How does a binder grip a surface where greasy aromatic rings lie among charged and polar groups? Rings generally gain from being covered, while charges and backbone groups need new partners when they give up their water. This is the problem facing a nanobody designed against the cytoskeleton protein RodZ from an unclassified Candidatus Accumulibacter. All structures and outcomes here are computed, and none has been checked at the bench.

Target sequence, possibly one domain of the protein: MLAPPGPSAAAAPANPAGAVVQSPGGQSQGAATINTPPAAVGDTLRLRFAEAAWIEVLDGRGEVLSTGFKPASSQQEITGQPPFSLVVGNARNVTVEYKGKTIDLESHTSKGVARLTVK

Starting nanobody: QVQLQESGGGLVQPGGSLRLSCAASGSDFDFLVMGWYRQAPGKQRELVAAINERGRTNYADSVKGRFTISRDNAKNTVYLQMNSLKPEDTAVYYCTALDNASGGEYWGQGTQVTVSS

This is the structural model for those sequences.
Amino acid sequence: MLAPPGPSAAAAPANPAGAVVQSPGGQSQGAATINTPPAAVGDTLRLRFAEAAWIEVLDGRGEVLSTGFKPASSQQEITGQPPFSLVVGNARNVTVEYKGKTIDLESHTSKGVARLTVK
Amino acid sequence: QVQLQESGGGLVQPGGSLRLSCAASGSDFDFLVMGWYRQAPGKQRELVAAINERGRTNYADSVKGRFTISRDNAKNTVYLQMNSLKPEDTAVYYCTALDNASGGEYWGQGTQVTVSS
């Protein structure tokens, strides 16, 4: 009964890492072709996954920046506007960095899942 | 301890469809994140689709719009409906389960999908 009638959060495309940003009103992709690269909007989280985990990350605009299964031995950079809301499964085996510092997941972890806000 | 058994693989022509099933043995299926990986010969395994305990899903870009993951908790089973199959979808498909609290990850033995004329 938690599912709204709309599509699940997963409509396939949402994988991440900024693929979306190239298109809010503009094109984007690798290098700026109009010669003014779009500035990255907001701040960047960096996540590293020693083991597989399901995560959910929203930013301060309420946008879903990342959601889903992240494989072991992978990493992801997520850009958005703080504050970020994070749900991190398997939290002991995931590292989150923000503004050059490792974020303390352990003190926000219950039964292996960290739930926290990062500003 | 979770055991996973895939079925439904086979040979199919391009443009065709298959539905893979994965039955889980264990009392905790309702709390598992379920997923499918695939591995083609000579390539690394890649995540294809996953579905969490609340029904949220994610997909690899290469399969979005063509593949659908779903789960039936009453039958302890996850499904992958694969439509519009292409030769590049040829791979062994592995069912996986993740206990997102403890990090336990479980794997089935795989089922072959071959897309060929």
């Amino acid at each position: 009964m938690l599912a709204p009638p709309g599509p699940s959060a997963a409509a396939a495309p949402a994988n991440p890492a900024g693929a979306v940003v190239q298109s809010p009103g503009g094109q984007s992709q690798g290098a700026a072709t109009i010669n003014t690269p779009p500035a990255a909007v907001g701040d960047t989280l960096r996540l590293r996954f020693a083991e597989a985990a399901w995560i959910e990350v929203l930013d301060g605009r309420g946008e879903v920046l990342s959601t889903g299964f992240k494989p072991a031995s992978s990493q992801q950079e997520i850009t958005g506007q703080p504050p970020f809301s994070l749900v991190v499964g398997n939290a002991r085996n995931v590292t989150v960095e923000y503004k050059g510092k490792t974020i303390d997941l352990e003190s926000h972890t219950s039964k292996g899942v960290a739930r926290l806000t990062v500003k | 301890q979770v055991q996973l058994q895939e079925s439904g693989g086979g040979l199919v022509q391009p443009g065709g469809s298959l539905r893979l099933s994965c039955a889980a043995s264990g009392s905790d299926f309702d709390f598992l994140v379920m997923g499918w990986y695939r591995q083609a010969p000579g390539k690394q395994r890649e995540l294809v689709a996953a579905i969490n305990e609340r029904g949220r899903t994610n997909y690899a870009d290469s399969v979005k719009g063509r593949f659908t993951i779903s789960r039936d908790n009453a039958k302890n089973t996850v499904y992958l409906q694969m439509n519009s199959l292409k030769p590049e979808d040829t791979a062994v498909y592995y069912c996986t389960a993740l206990d997102n609290a403890s990090g336990g990850e479980y794997w089935g033995q795989g089922t072959q999908v071959t897309v060929s004329s």

Numbering runs sequentially along each chain rather than by an antibody scheme, and all mutations are in the binder. Initially, binder V33 and N52 rest against target W54, while binder Y37, L47, A50 and L98 gather around target F69. In the CDR2 loop, binder R54 forms a salt bridge with target E56, and binder N58 hydrogen-bonds to the backbone of target F69. In CDR3, binder N100 bonds to the target backbone at W54 and N90.

What happens with A to P at position 50 and Y to F at position 59?

Result: Predicted affinity falls sharply. Binder A50 lies against target F69 and binder Y59 has no steady partner, but the variant cannot be placed reliably. Proline may distort the backbone at the start of CDR2, although neither mutation is tested alone.

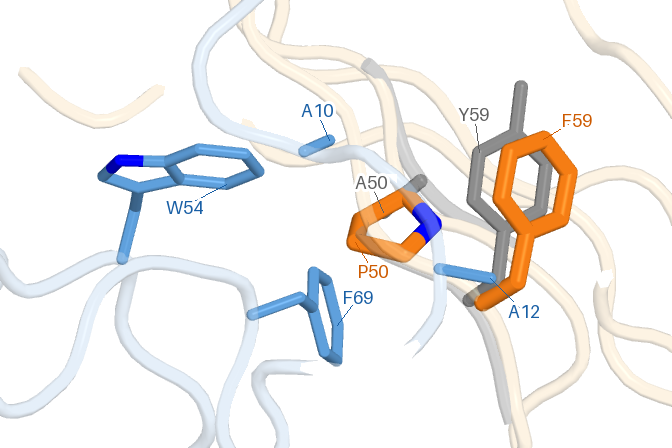
A to P at position 50 and Y to F at position 59 near target W54 and F69, with old side chains gray, new ones orange and target residues blue. In every panel, a dashed line is a polar contact in that particular model; a bond that most other predictions lack is treated as absent in the text.

How does the starting design respond to V to N at position 33, R to Y at position 56 and A to V at position 101?

Result: There is a large predicted loss, and no dependable binding arrangement emerges. Of the original residues, only binder V33 makes a firm contact, with target W54. A polar amide may suit that ring poorly, but any of the three mutations could be responsible.

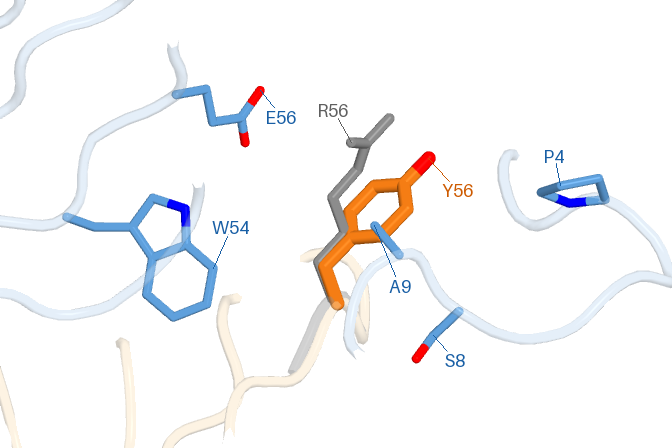
R to Y at position 56, with target W54 and E56.

What does R to L at position 56 do?

Result: Predicted affinity rises. Binder R56 only grazes target W54 and E56, whereas leucine settles against the tryptophan as the binder shifts. Nonpolar contact with the ring plausibly offers more than a loosely engaged charge. This variant becomes the best design so far.

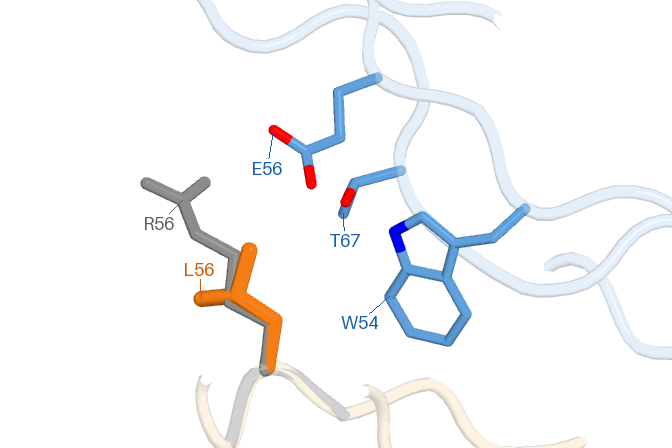
R to L at position 56, with target W54, E56 and T67.

With that leucine kept, what follows from N to D at position 100?

Result: Predicted affinity is essentially unchanged. The binder moves, and its aspartate keeps the backbone bonds to target W54 and N90 and the contact with target G89. It adds a bond to the target N90 backbone but stops packing against target W54, changes that may cancel. The mutation is not kept.

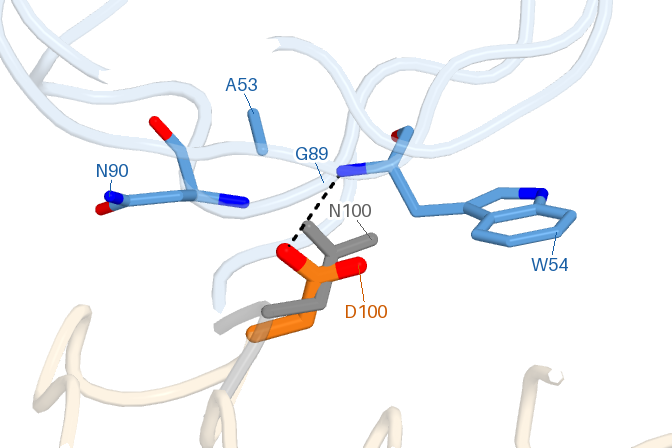
N to D at position 100, with target W54, G89 and N90.

What about G to N at position 103, in CDR3?

Result: The variant is predicted to bind much more weakly. Binder G103 only brushes target E51 and N90, yet with asparagine the complex becomes uncertain. Glycine allows backbone shapes that other residues resist, and the loop may need one.

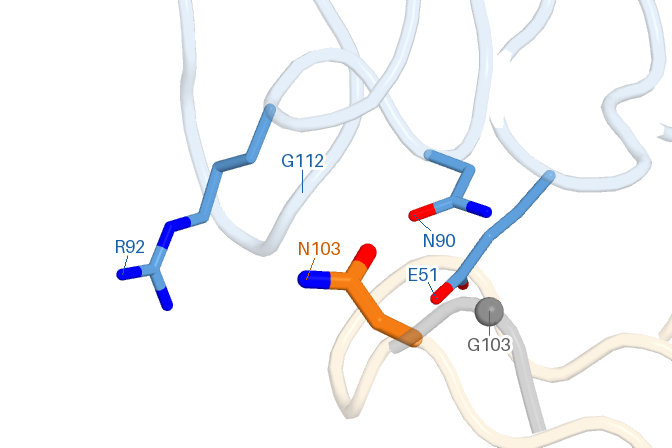
G to N at position 103, with target E51, N90 and R92.

How does N to S at position 52 fare?

Result: The predicted effect is strongly negative. Binder N52 lies against target W54, while the serine variant has no trustworthy placement. In this background, the shorter side chain may give the ring too little support.

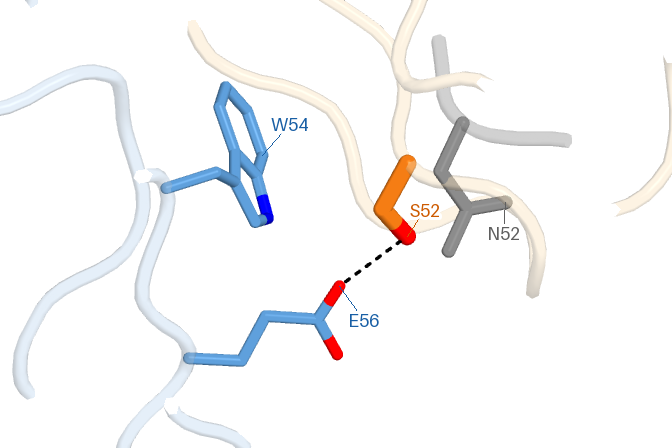
N to S at position 52, with target W54 and E56.

What comes of G to L at position 103?

Result: Predicted affinity falls steeply, and the light contacts with target E51 and N90 give way to an unresolved interface. Polar and nonpolar replacements both do badly, suggesting that losing glycine itself is the trouble.

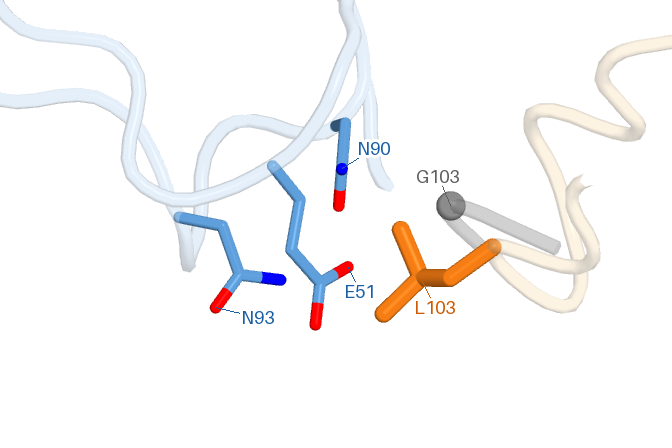
G to L at position 103, with target E51, N90 and N93.

What if N to S at position 52 comes with L to R at position 56 and E to Q at position 105?

Result: The predicted loss is large. Binder S52 still meets target W54, binder R56 leaves that ring for a salt bridge with target E56, and position 105 still only skims target A52 and F69. As the binder shifts, its R54 loses the bridge to target E56 and approaches the like-charged target R115. Target F69 gains contact with binder V33 but loses binder Y37 and the bond from binder N58. The rearrangement may cost more than the new bridge returns.

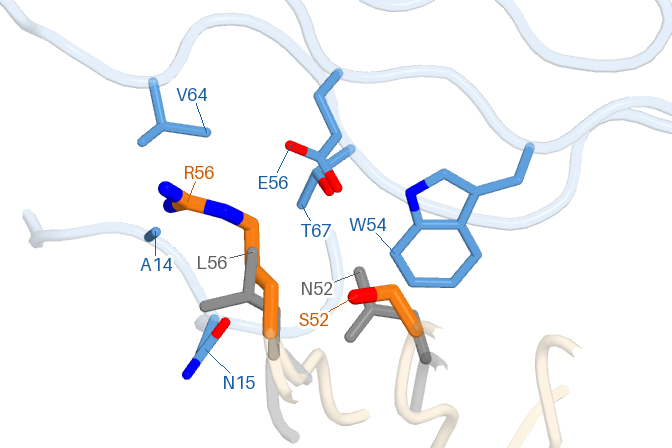
L to R at position 56 and N to S at position 52, with target W54 and E56.

What is the effect of L to Y at position 56, N to H at position 58 and Y to D at position 59?

Result: Much weaker binding is predicted, with no reliable structure to inspect. The mutations replace the leucine on target W54 and the amide bonded to the backbone of target F69. Bulkier rings may fit poorly there, but the causes cannot be separated.

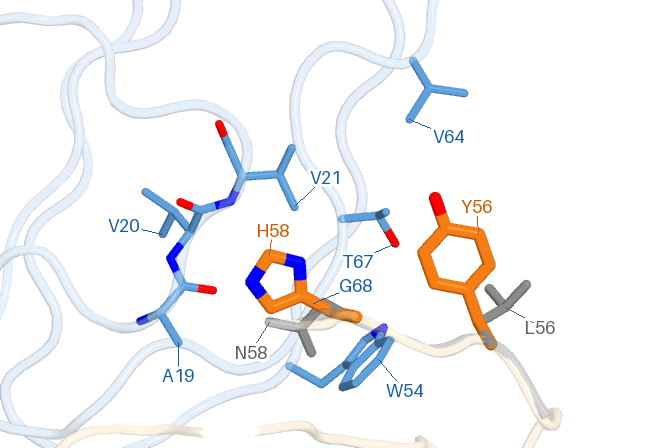
N to H at position 58 and L to Y at position 56, with target W54, T67 and G68.

How do N to G at position 52, L to F at position 98 and A to P at position 101 act together?

Result: Predicted affinity falls. Binder G52 hardly reaches target W54, and binder F98 keeps target F69 but loses the leucine's contacts with target A52 and A53. In the shifted complex, binder Y37, L47 and A50 all leave target F69. New contacts, including binder P101 against target K111 and a salt bridge from binder E53 to target R115, apparently do not compensate.

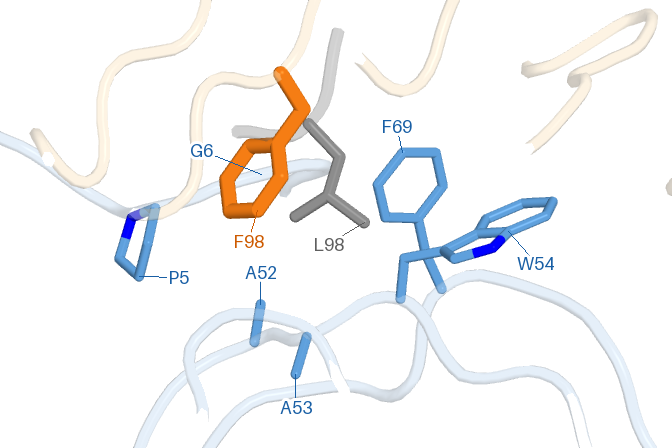
L to F at position 98, with target A52, A53 and F69.

What happens with L to R at position 56, A to L at position 101 and E to Q at position 105?

Result: The variant is predicted to bind more tightly and becomes the best design so far. The binder repositions, and its R56 now both lies against target W54 and pairs with target E56, using arginine's long stem and charged tip. Binder L101 and Q105 turn glancing contacts into packing against target K111 and F69, respectively. Binder F31 also reaches target K111 and binder N52 bonds to target E56, although binder N100 lets go of target W54. The mutations at 56 and 105 also appear in an earlier losing variant, so keeping N52, adding L101 or both seem to matter.

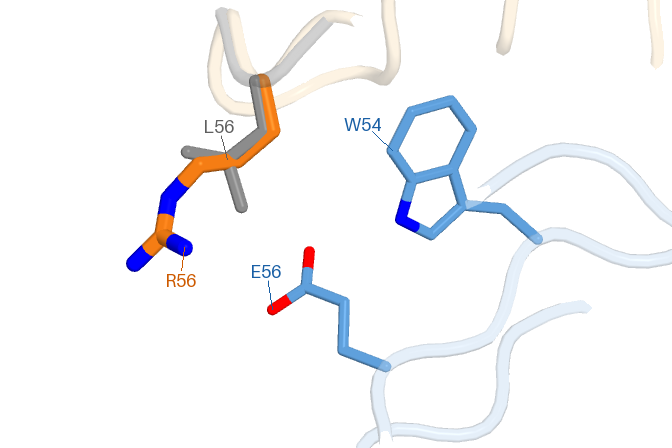
L to R at position 56, with target W54 and E56.

From this design, what do L to F at position 32 and L to Y at position 101 bring?

Result: The predicted effect is negative. Position 32 has no lasting target contact with either side chain. Binder Y101 keeps target K111 and adds target V113, but the binder shifts and its N100 loses a bond to the target N90 backbone. That loss may contribute, though it cannot be assigned to either mutation.

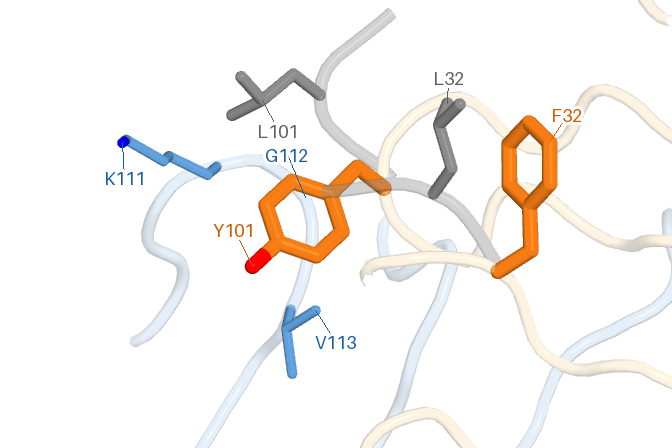
L to Y at position 101 and L to F at position 32, with target K111, G112 and V113.

What about N to S at position 52 with N to Q at position 58?

Result: Predicted affinity holds about level, and the variant is not kept. Binder S52 stays against target W54 but lacks the bond to target E56, and binder R56 slips off the ring. Binder Q58 preserves the asparagine's contacts with target W54, G68 and F69. Serine is tolerated here, so its cost appears to depend on the surrounding sequence.

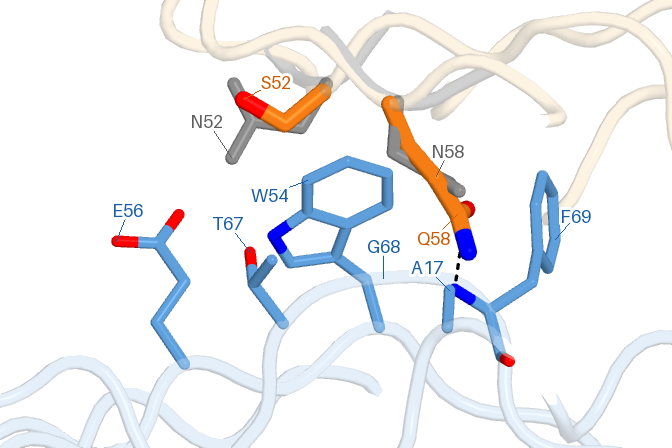
N to Q at position 58 and N to S at position 52, with target W54, E56, G68 and F69.

How does the design respond to E to G at position 53 and G to Y at position 103?

Result: A large predicted loss follows. Binder Y103 makes fuller contact than glycine, against target N90, R92 and G112, while position 53 loses its faint touch on target V113 and R115. The binder moves, breaking the salt bridge between its R56 and target E56 and taking its N58 off target W54. Added contact in one loop may come at another's expense.

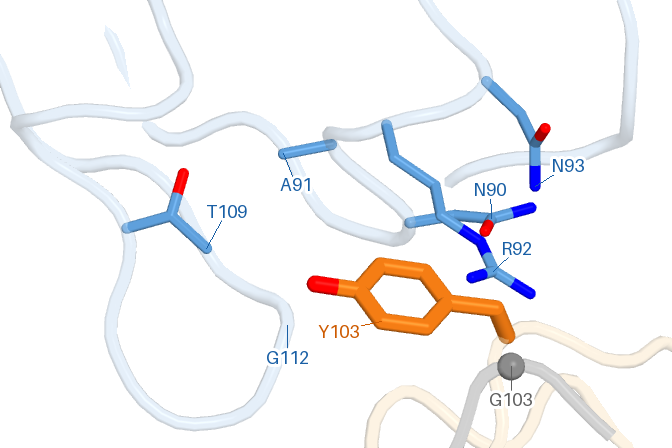
G to Y at position 103, with target N90, R92 and G112.

What if N to Q at position 58 is paired with L to Y at position 101?

Result: There is a predicted gain, making this the best design so far. Binder Q58 retains the contacts with target W54 and G68 and the bond to target F69, although binder R56 leaves the tryptophan. Binder Y101 stays against target K111 and adds a backbone hydrogen bond with target R92, while binder G104 gains one with target E51. These bonds may anchor CDR3 more firmly. Neither mutation is isolated, so the credit goes to the pair.

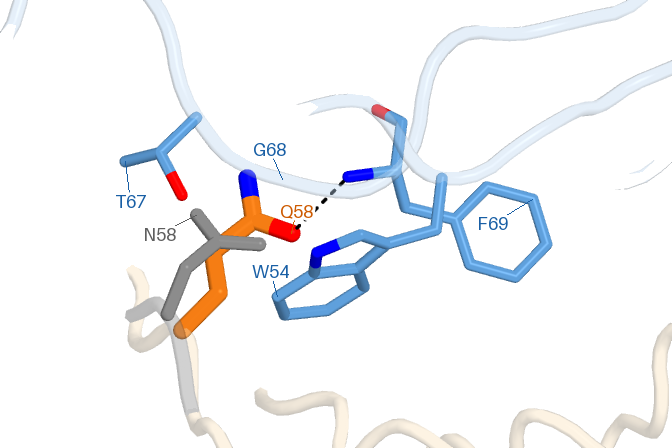
N to Q at position 58, with target W54, G68 and F69.

With both carried forward, what does G to P at position 103 do?

Result: Predicted affinity falls a long way. Like glycine, proline only skirts target E51, N90, R92 and N93, and binder N100 even gains contact with target G89. The contacts do not explain the loss, though proline's rigid backbone may strain the loop.

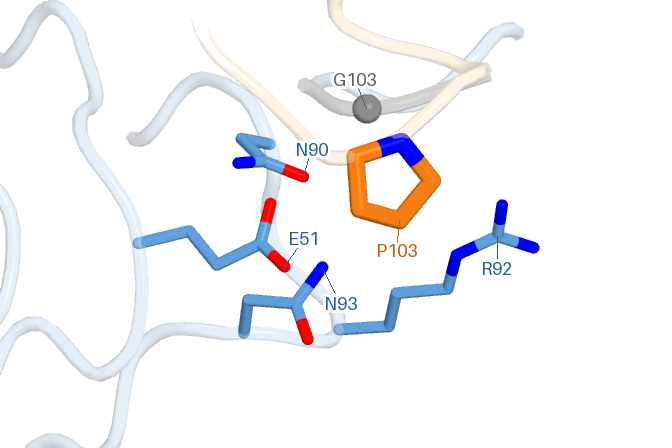
G to P at position 103, with target E51, N90, R92 and N93.

How does N to D at position 100 fare in this background?

Result: The variant is predicted to bind far more weakly. Aspartate keeps the bond to the target N90 backbone and the contact with target V113, and adds target G89, but binder G104 loses its bond to target E51. A negative charge may be harder to accommodate in this arrangement of CDR3 than in the earlier one, where the same mutation is neutral.

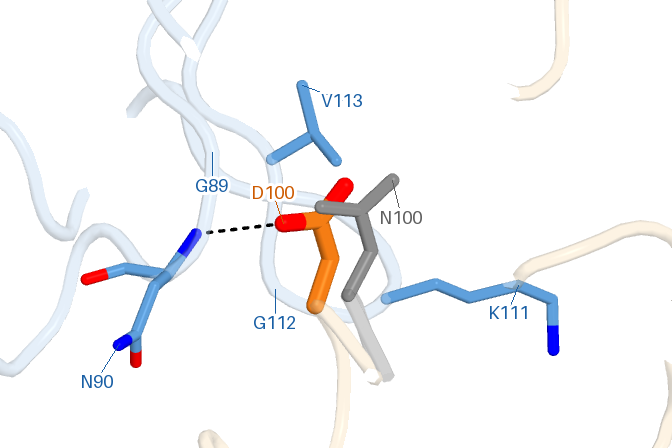
N to D at position 100, with target G89, N90 and V113.

The best design overall carries N to Q at position 58, A to Y at position 101 and E to Q at position 105, with arginine restored at position 56. It is predicted to bind far more tightly than the start, through a confidently modelled interface.

Final sequence: QVQLQESGGGLVQPGGSLRLSCAASGSDFDFLVMGWYRQAPGKQRELVAAINERGRTQYADSVKGRFTISRDNAKNTVYLQMNSLKPEDTAVYYCTALDNYSGGQYWGQGTQVTVSS

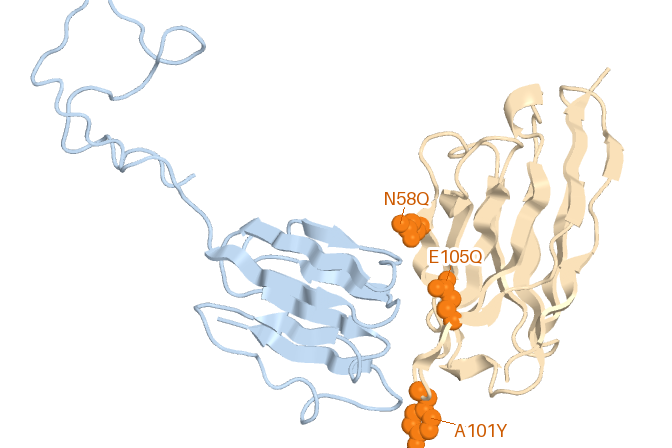
The whole final complex, with the target pale blue, the binder pale orange and side chains that differ from the start as orange spheres.

The predictions favor a binder that covers both aromatic rings and satisfies the polar groups around them. Target W54 takes a small nonpolar side chain and two amides, binder V33, N52 and Q58. Target F69 takes binder V33, L98 and Q105, with binder Q58 bonding to its backbone. Binder arginines at 54 and 56 pair with target E56, though the first sits close to the positive target R115. Aromatic binder F31 and Y101 lie against target K111, while binder N100, Y101 and G104 hydrogen-bond to target N90, R92 and E51, respectively.

The predictions also favor keeping glycine at binder position 103, where every variant with a replacement does much worse, and asparagine at 52 and 100, where serine and aspartate, respectively, are tolerated only in some backgrounds. They disfavor gaining a local contact at the price of the packing around target F69 or the salt bridges to target E56.